# A nanobody against ApaG: side chains at the interface

The target is ApaG, annotated as a Co2+/Mg2+ efflux protein, from a Gammaproteobacteria bacterium. Its binding site consists mostly of β-strands, with adjoining loops and a little helix, and offers both nonpolar and charged side chains. The binder is a 121-residue nanobody.

Target sequence: MEASEFIKIDVTTSYIREQSDPVCGRYVFSYSIKIRNDGDERVRLLRRYWHIRDEIGKIQEVNGDGVVGQKPVILPKQTFEYTSAAIISTETGTMRGNYEMEYLSGEKFIAPVDPFLLAIPHVTH

Starting nanobody: QVQLQESGGGVVGPGGSLRLACAFSGRNLGLYTVAWFRQTPGEERDFVAAIIALIGSESYGDFVEGRFTITRDNAKNTVNLQMNFLKPEDTADYYCAASELHLNSDELQYWGQGTQVTVSS

A model of the two together, with the target as the first chain:
């Protein structure tokens, strides 16, 4: 069983109207990530990877250390939550990616993030 | 071209307060992750705090323990660090640094020159 199966990742997105400018093709979304460690060992989040695709096929890839300037340690049964932002050129797009994690031993593994939608809300139901 | 200028450093007694500012020129700070680091001579840099200026999301190093607050001022194009309850171990050079949000880079792109904070007993 892969170590990543003990890392549960939940994503909530929101369109940020006040920071967006559709006339200029600027659509800002926040994404809030909850990372739960269901395993028995502490893990440390080392790096993030994002693949962001808009409606017209424009791709942004992000590789970076930590999240929001930190490399959090997530103890067994703890949840770490953070919020960041994405900017795309269309009303909808998708994100997917992963986190590189590390055990206390120094052993590393990848925790994948399933694809999720970025979309502006519609006024209809 | 982005340039960063720190200000507000100085000498203060234990328990005192200082407010550091990181002024952006060349670009609007709203497209950046902005962070403060500190360094004492002969030591590695320590992460102090960061803000995603676009949405105001903040993070802090463990040693901060609620004593510091990072904020943005979009009108002045600055990021500020309010430092309260200062201790002698907070003595260091403080640097602001920035990177474009979601830039594909392992390191911060832009660094200020630093401002000295001295907490004397």
């Amino acid at each position: 069983m892969e170590a990543s199966e003990f890392i549960k990742i939940d994503v909530t997105t929101s369109y940020i109207r006040e920071q967006s400018d559709p006339v200029c093709g600027r659509y800002v979304f926040s994404y809030s990530i909850k990372i739960r460690n269901d395993g028995d060992e502490r893990v440390r989040l080392l790096r993030r990877y994002w693949h962001i695709r808009d409606e017209i096929g424009k791709i942004q890839e992000v590789n970076g250390d930590g999240v929001v300037g930190q490399k959090p340690v997530i103890l067994p049964k703890q949840t770490f939550e953070y919020t960041s932002a994405a900017i795309i050129s269309t009303e909808t797009g998708t994100m997917r990616g992963n986190y590189e994690m590390e055990y206390l031993s120094g052993e590393k593994f990848i925790a994948p993030v399933d694809p999720f939608l970025l979309a502006i809300p519609h006024v209809t139901h | 071209q982005v340039q960063l200028q720190e200000s507000g450093g100085g000498v203060v007694g234990p328990g005192g307060s200082l407010r550091l500012a990181c002024a952006f020129s060349g670009r609007n700070l709203g497209l950046y992750t902005v962070a403060w680091f500190r360094q004492t001579p002969g030591e590695e840099r320590d992460f102090v705090a960061a803000i995603i200026a676009l949405i105001g999301s903040e993070s802090y190093g463990d040693f901060v323990e609620g004593r510091f607050t990072i904020t943005r001022d979009n009108a002045k194009n600055t990021v500020n660090l309010q430092m309260n309850f200062l201790k002698p171990e907070d003595t260091a050079d403080y640097y602001c640094a920035a990177s474009e949000l979601h830039l594909n880079s392992d390191e911060l792109q832009y660094w200020g020159q630093g401002t000295q904070v001295t907490v004397s007993s």

Residues are numbered sequentially along each chain, not by an antibody scheme. All structures and binding effects described here are computed, and none is measured.

At the start, the binder's CDR2 lies against target residues including V28, T83, S84, A85 and I87. CDR3 reaches the target's R47, V62 and A85, and framework residue F47 rests on the target's G69. Each variant is built on the current lead, initially this starting design, and compared with it.

## L31->E

With L31->E in CDR1, predicted binding is stronger. The leucine only grazes the target's R26 and I87, and the glutamate makes no steady contact in this model. Elsewhere, binder D106 gains a backbone hydrogen bond to target D65, and E107 replaces it as the acid close to that residue. Binder I55 loses contact with target T83, and S59 loses its hydrogen bond to target V68.

An acid near R26 is plausibly more suitable than an underused leucine, but these contacts do not establish the cause. The variant becomes the current lead.

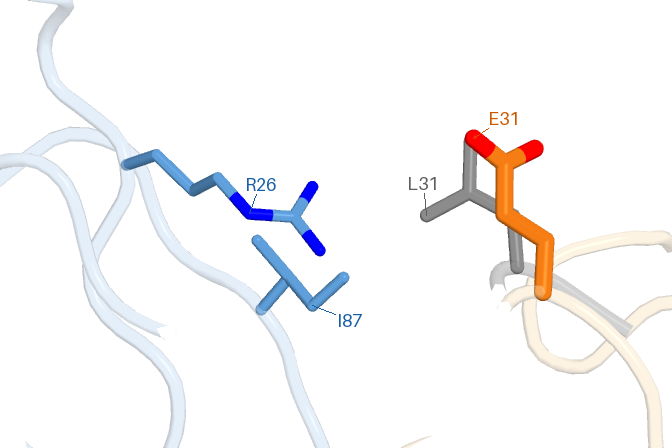
L31->E beside target R26 and I87, with the old side chain in gray, the new one in orange and target residues in blue. These views use one predicted model apiece and draw its polar contacts as dashes; the description keeps to bonds found in a majority of the models.

## I52->V

The modelled interface improves with I52->V in CDR2. Isoleucine touches the target's V68 and S84, while valine keeps only S84. Valine is also hydrophobic and β-branched but one carbon smaller, so it may let the loop settle more comfortably. That is an inference, since a lost contact does not itself explain a gain. The current lead now carries E31 and V52.

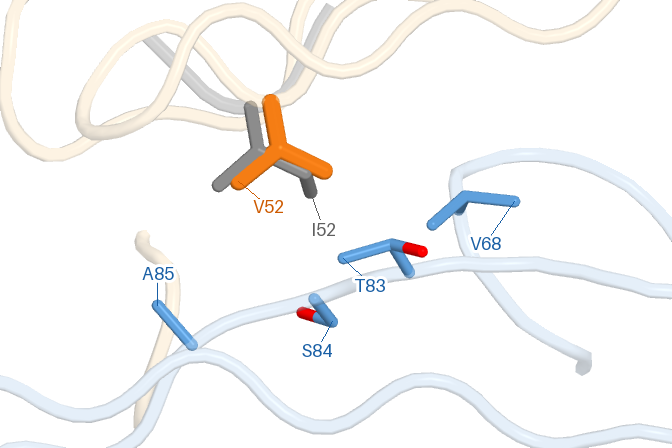
I52->V with target V68, T83, S84 and A85.

## D106->G

D106->G in CDR3 leaves computed binding about the same. The aspartate forms a salt bridge with target R47 but also lies near the like charge of D65. Glycine removes both interactions, and the backbones of binder G106 and N104 hydrogen-bond to that of target N63. A salt bridge between binder E31 and target R26, present in the current lead, also disappears. Gains and losses may cancel, and D106 stays.

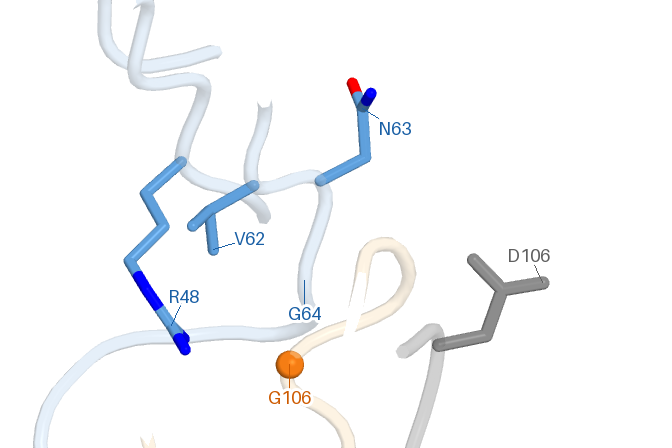
D106->G with target R48, V62, N63 and G64, the old binder laid onto the new pose.

## E107->N

Predicted binding is essentially unchanged by E107->N in CDR3. The glutamate sits close to the target's negatively charged D65, whereas the neutral asparagine rests against it. Removing a like charge might be expected to help, but the repulsion may be small, perhaps screened by solvent. The mutation is not kept.

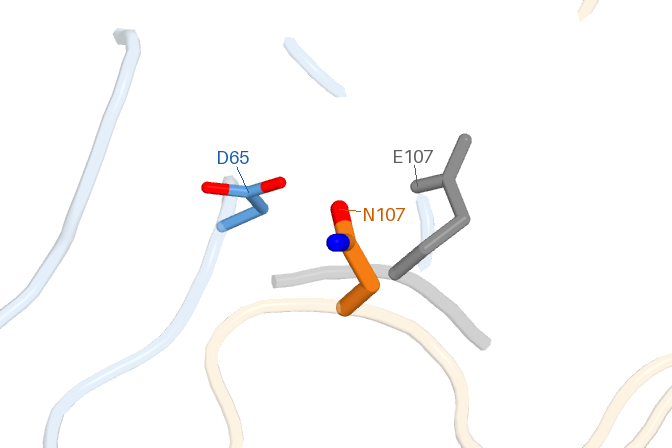
E107->N beside target D65.

## I55->N

The CDR2 variant I55->N is predicted to bind far worse. In the current lead, isoleucine nestles against the target's I16, S84 and A85. With asparagine, the complex cannot be modelled reliably, so no new contacts can be described. A polar amide is costly to bury without hydrogen-bond partners, which suggests that this patch needs a nonpolar side chain. I55 is retained.

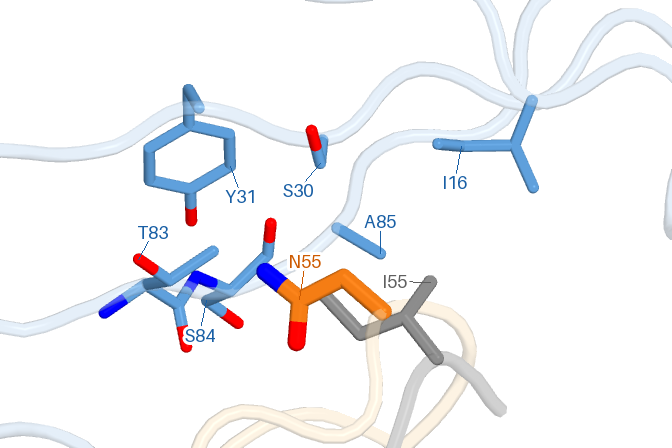
I55->N with target I16, S30, Y31, T83, S84 and A85, the variant laid onto the earlier design's pose.

## S105->T

S105->T in CDR3 makes no appreciable difference to the modelled interaction. Serine and threonine both hydrogen-bond through their backbone to the backbone of target N63. That bond does not use the side chain, which probably explains why an added methyl group matters little. The current lead keeps serine.

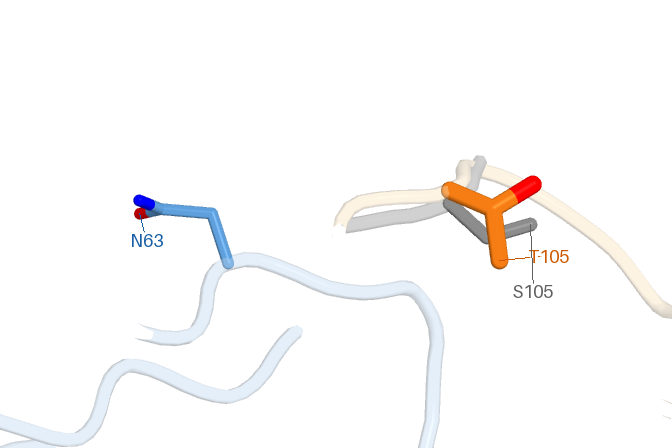
S105->T beside target N63.

## D106->N

Computed binding holds level with D106->N in CDR3. Asparagine trades the salt bridge to target R47 for a hydrogen bond and removes the like charge near target D65. Giving up some attraction along with some repulsion could leave little net effect. As with glycine, the charge appears dispensable, but the mutation is not adopted.

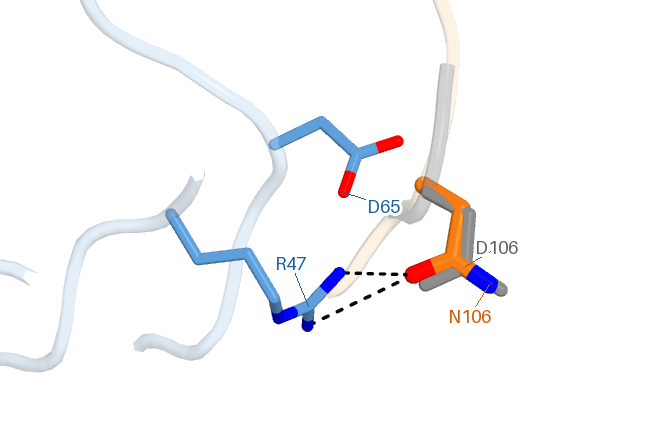
D106->N with target R47 and D65.

## L101->I

The CDR3 variant L101->I is predicted to bind about as well as the current lead. Leucine lies against target A85, while isoleucine only brushes V62 and A85. The two isomers have similar size and hydrophobicity, and the shifted branch seems to matter little here. The current lead is unchanged.

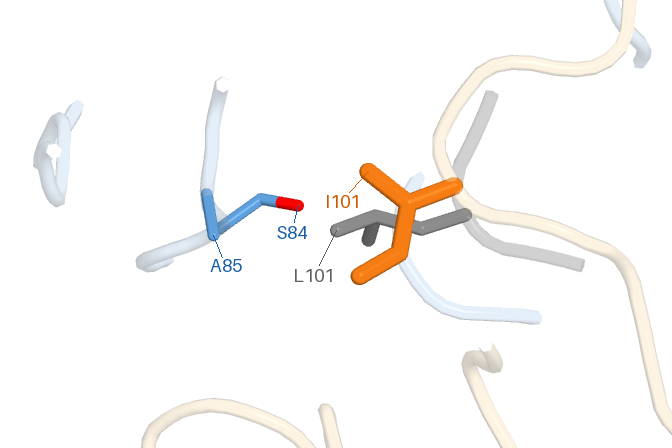
L101->I with target S84 and A85.

## S105->E + E107->H

Together, S105->E + E107->H in CDR3 leave the modelled interface about as good as before. The backbone bond from position 105 to target N63 is lost, and the new glutamate merely skims N63, G64 and D65. Histidine at 107 removes the acid near D65 but makes little contact. The pair moves a negative charge along the loop without finding it a partner, and opposing effects cannot be excluded. Neither mutation is kept.

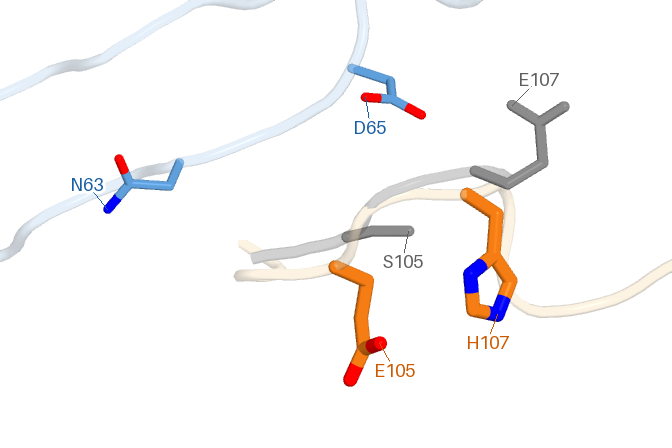
S105->E + E107->H with target N63 and D65.

## S105->N

With S105->N in CDR3, predicted binding stays much the same. Serine's backbone bond to target N63 gives way to glancing contact with N63, G64 and D65. Since the threonine variant keeps this bond and fares similarly, the bond appears to contribute little or to be easily compensated. S105 remains.

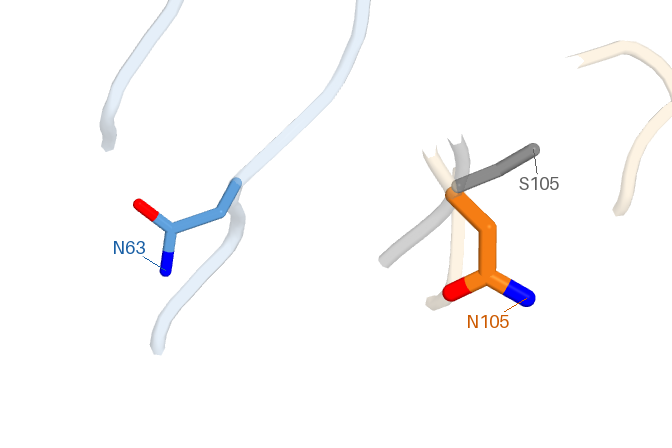
S105->N beside target N63.

## E107->M

E107->M in CDR3 has no clear effect on computed binding. Methionine removes the negative charge near target D65 but hardly reaches that residue. A nonpolar replacement thus does no better than the polar ones, suggesting a peripheral position. The current lead keeps E107.

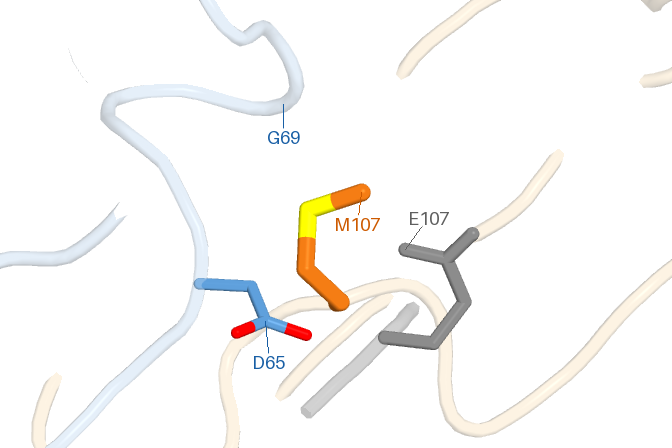
E107->M with target D65 and G69.

## S57->L

The modelled interaction gets much weaker with S57->L in CDR2. Serine fits against target T83 and hydrogen-bonds to its backbone, while the leucine variant yields no trustworthy placement on the target. Leucine lacks the hydroxyl and needs more room. Either could be responsible, and this mutation cannot separate them. S57 stays.

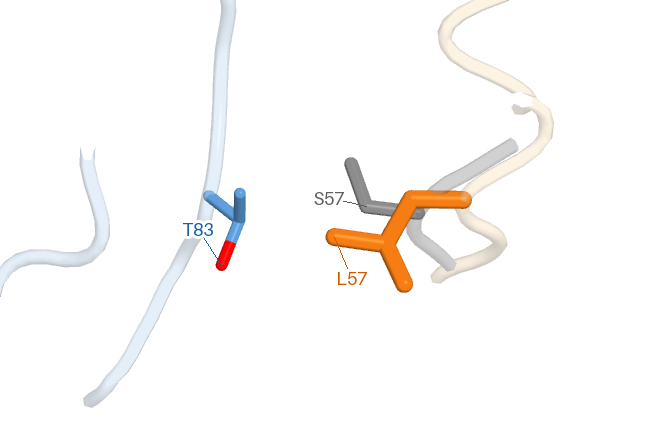
S57->L beside target T83.

## H102->K + N104->S

Predicted binding is little changed by H102->K + N104->S in CDR3. Histidine rests on target A86, whereas lysine makes only slight contact with Q60. At 104, serine preserves asparagine's hydrogen bond to the backbone of target N63 but loses its close fit against V62 and N63. Those packing contacts appear expendable, at least in this combination. The pair is not carried forward.

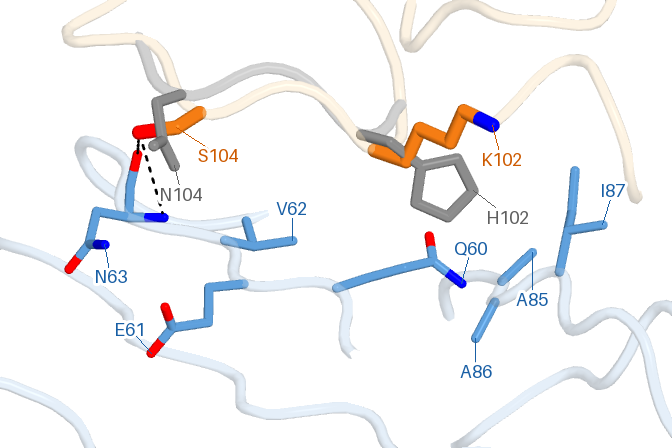
H102->K + N104->S with target Q60, E61, V62, N63, A85, A86 and I87.

## E31->D

E31->D in CDR1 leaves computed binding about where it is. Glutamate forms a salt bridge with target R26 in the current lead, while the shorter aspartate has no stable contact. The bridge itself is therefore unlikely to explain the earlier gain over leucine. A nearby negative charge, or simply the removal of leucine, would fit both results. E31 is retained.

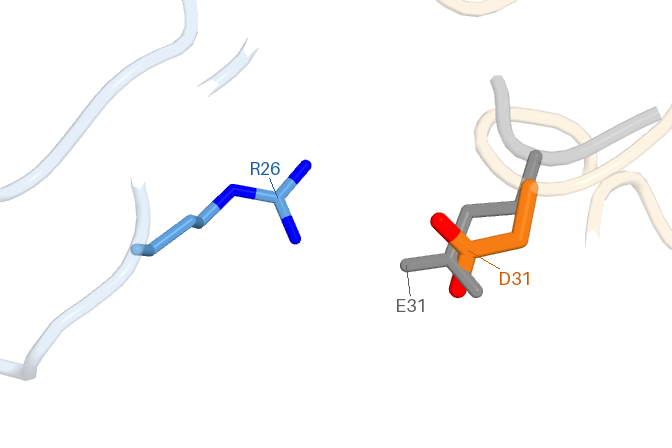
E31->D beside target R26.

## I55->L

With I55->L in CDR2, predicted binding is weaker. Leucine keeps isoleucine's contacts with target I16, S84 and A85, and adds S30 and T83. However, binder S57 loses both its hydrogen bond and its packing with T83, and binder L54 exchanges packing against target Q19 for a backbone hydrogen bond to it.

Leucine's different branching seems to displace its neighbors. Together with the asparagine result, this suggests that position 55 needs isoleucine's shape as well as its hydrophobicity. The current lead keeps I55.

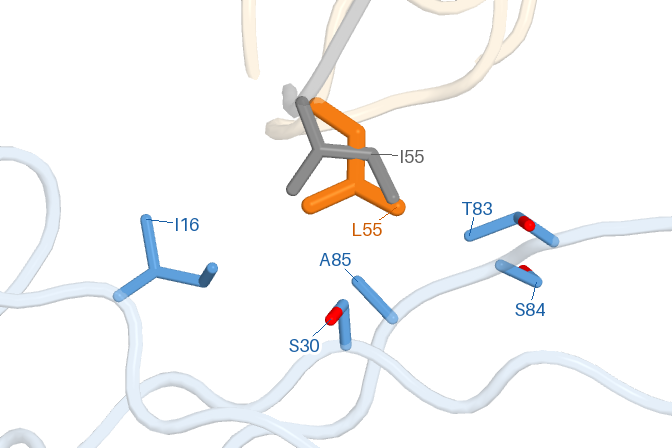
I55->L with target I16, S30, T83, S84 and A85.

## L101->I + L103->S

Computed binding goes up with L101->I + L103->S in CDR3. Isoleucine at 101 lies against target A85, as leucine does. At 103, leucine only grazes target N63, and serine lightly touches R48, V62, N63 and G64. Binder E107 is also no longer close to target D65.

Because L101->I alone is neutral, the gain points to L103->S or to the combination, although serine is not tested alone. A small polar residue may suit this largely polar surface better than a poorly buried leucine. The variant becomes the current lead.

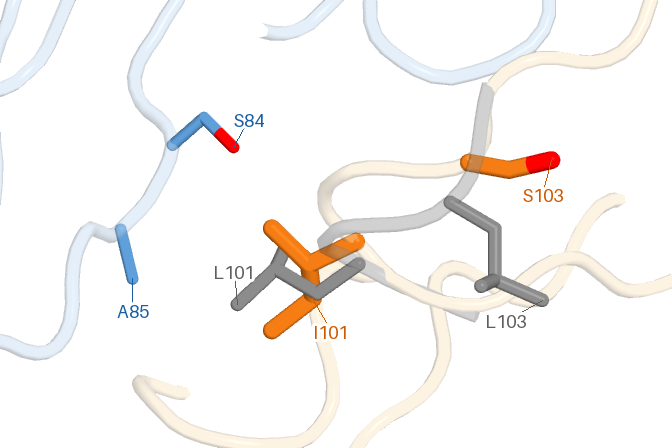
L101->I + L103->S with target S84 and A85.

## The resulting design

The best design overall carries L31->E + I52->V + L101->I + L103->S. It is predicted to bind far better than the starting nanobody, and its interface is modelled with confidence.

Final nanobody: QVQLQESGGGVVGPGGSLRLACAFSGRNLGEYTVAWFRQTPGEERDFVAAIVALIGSESYGDFVEGRFTITRDNAKNTVNLQMNFLKPEDTADYYCAASEIHSNSDELQYWGQGTQVTVSS

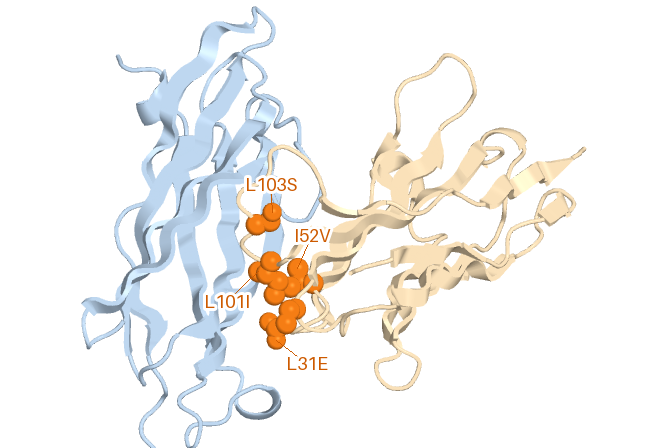
The whole final complex, with the target in pale blue, the binder in pale orange and the side chains that differ from the start as orange spheres.

## What this target wants from a binder

The predictions favor a closely fitted CDR2 on the target's T83–A85 strand. That means nonpolar, β-branched isoleucine at binder position 55, small hydrogen-bonding serine at 57, and valine over isoleucine at 52. Binder L54 covers target Q19, V28 and I87, while T33 and F47 meet the V68–Q70 loop, though none of these binder positions is varied.

In CDR1, the predictions favor an acid over leucine at 31, near target R26, without requiring a salt bridge. In CDR3, they favor isoleucine at 101, against target A85, combined with serine at 103. Binder positions 102 and 104–107 tolerate the replacements tried, and neither the bridge to target R47 nor relief of like charge near D65 appears decisive.

The changes to avoid, by these predictions, are a polar or differently branched residue at 55 and a bulky nonpolar one at 57. On this surface, extra contacts need not help if they disturb the fit of the neighboring residues.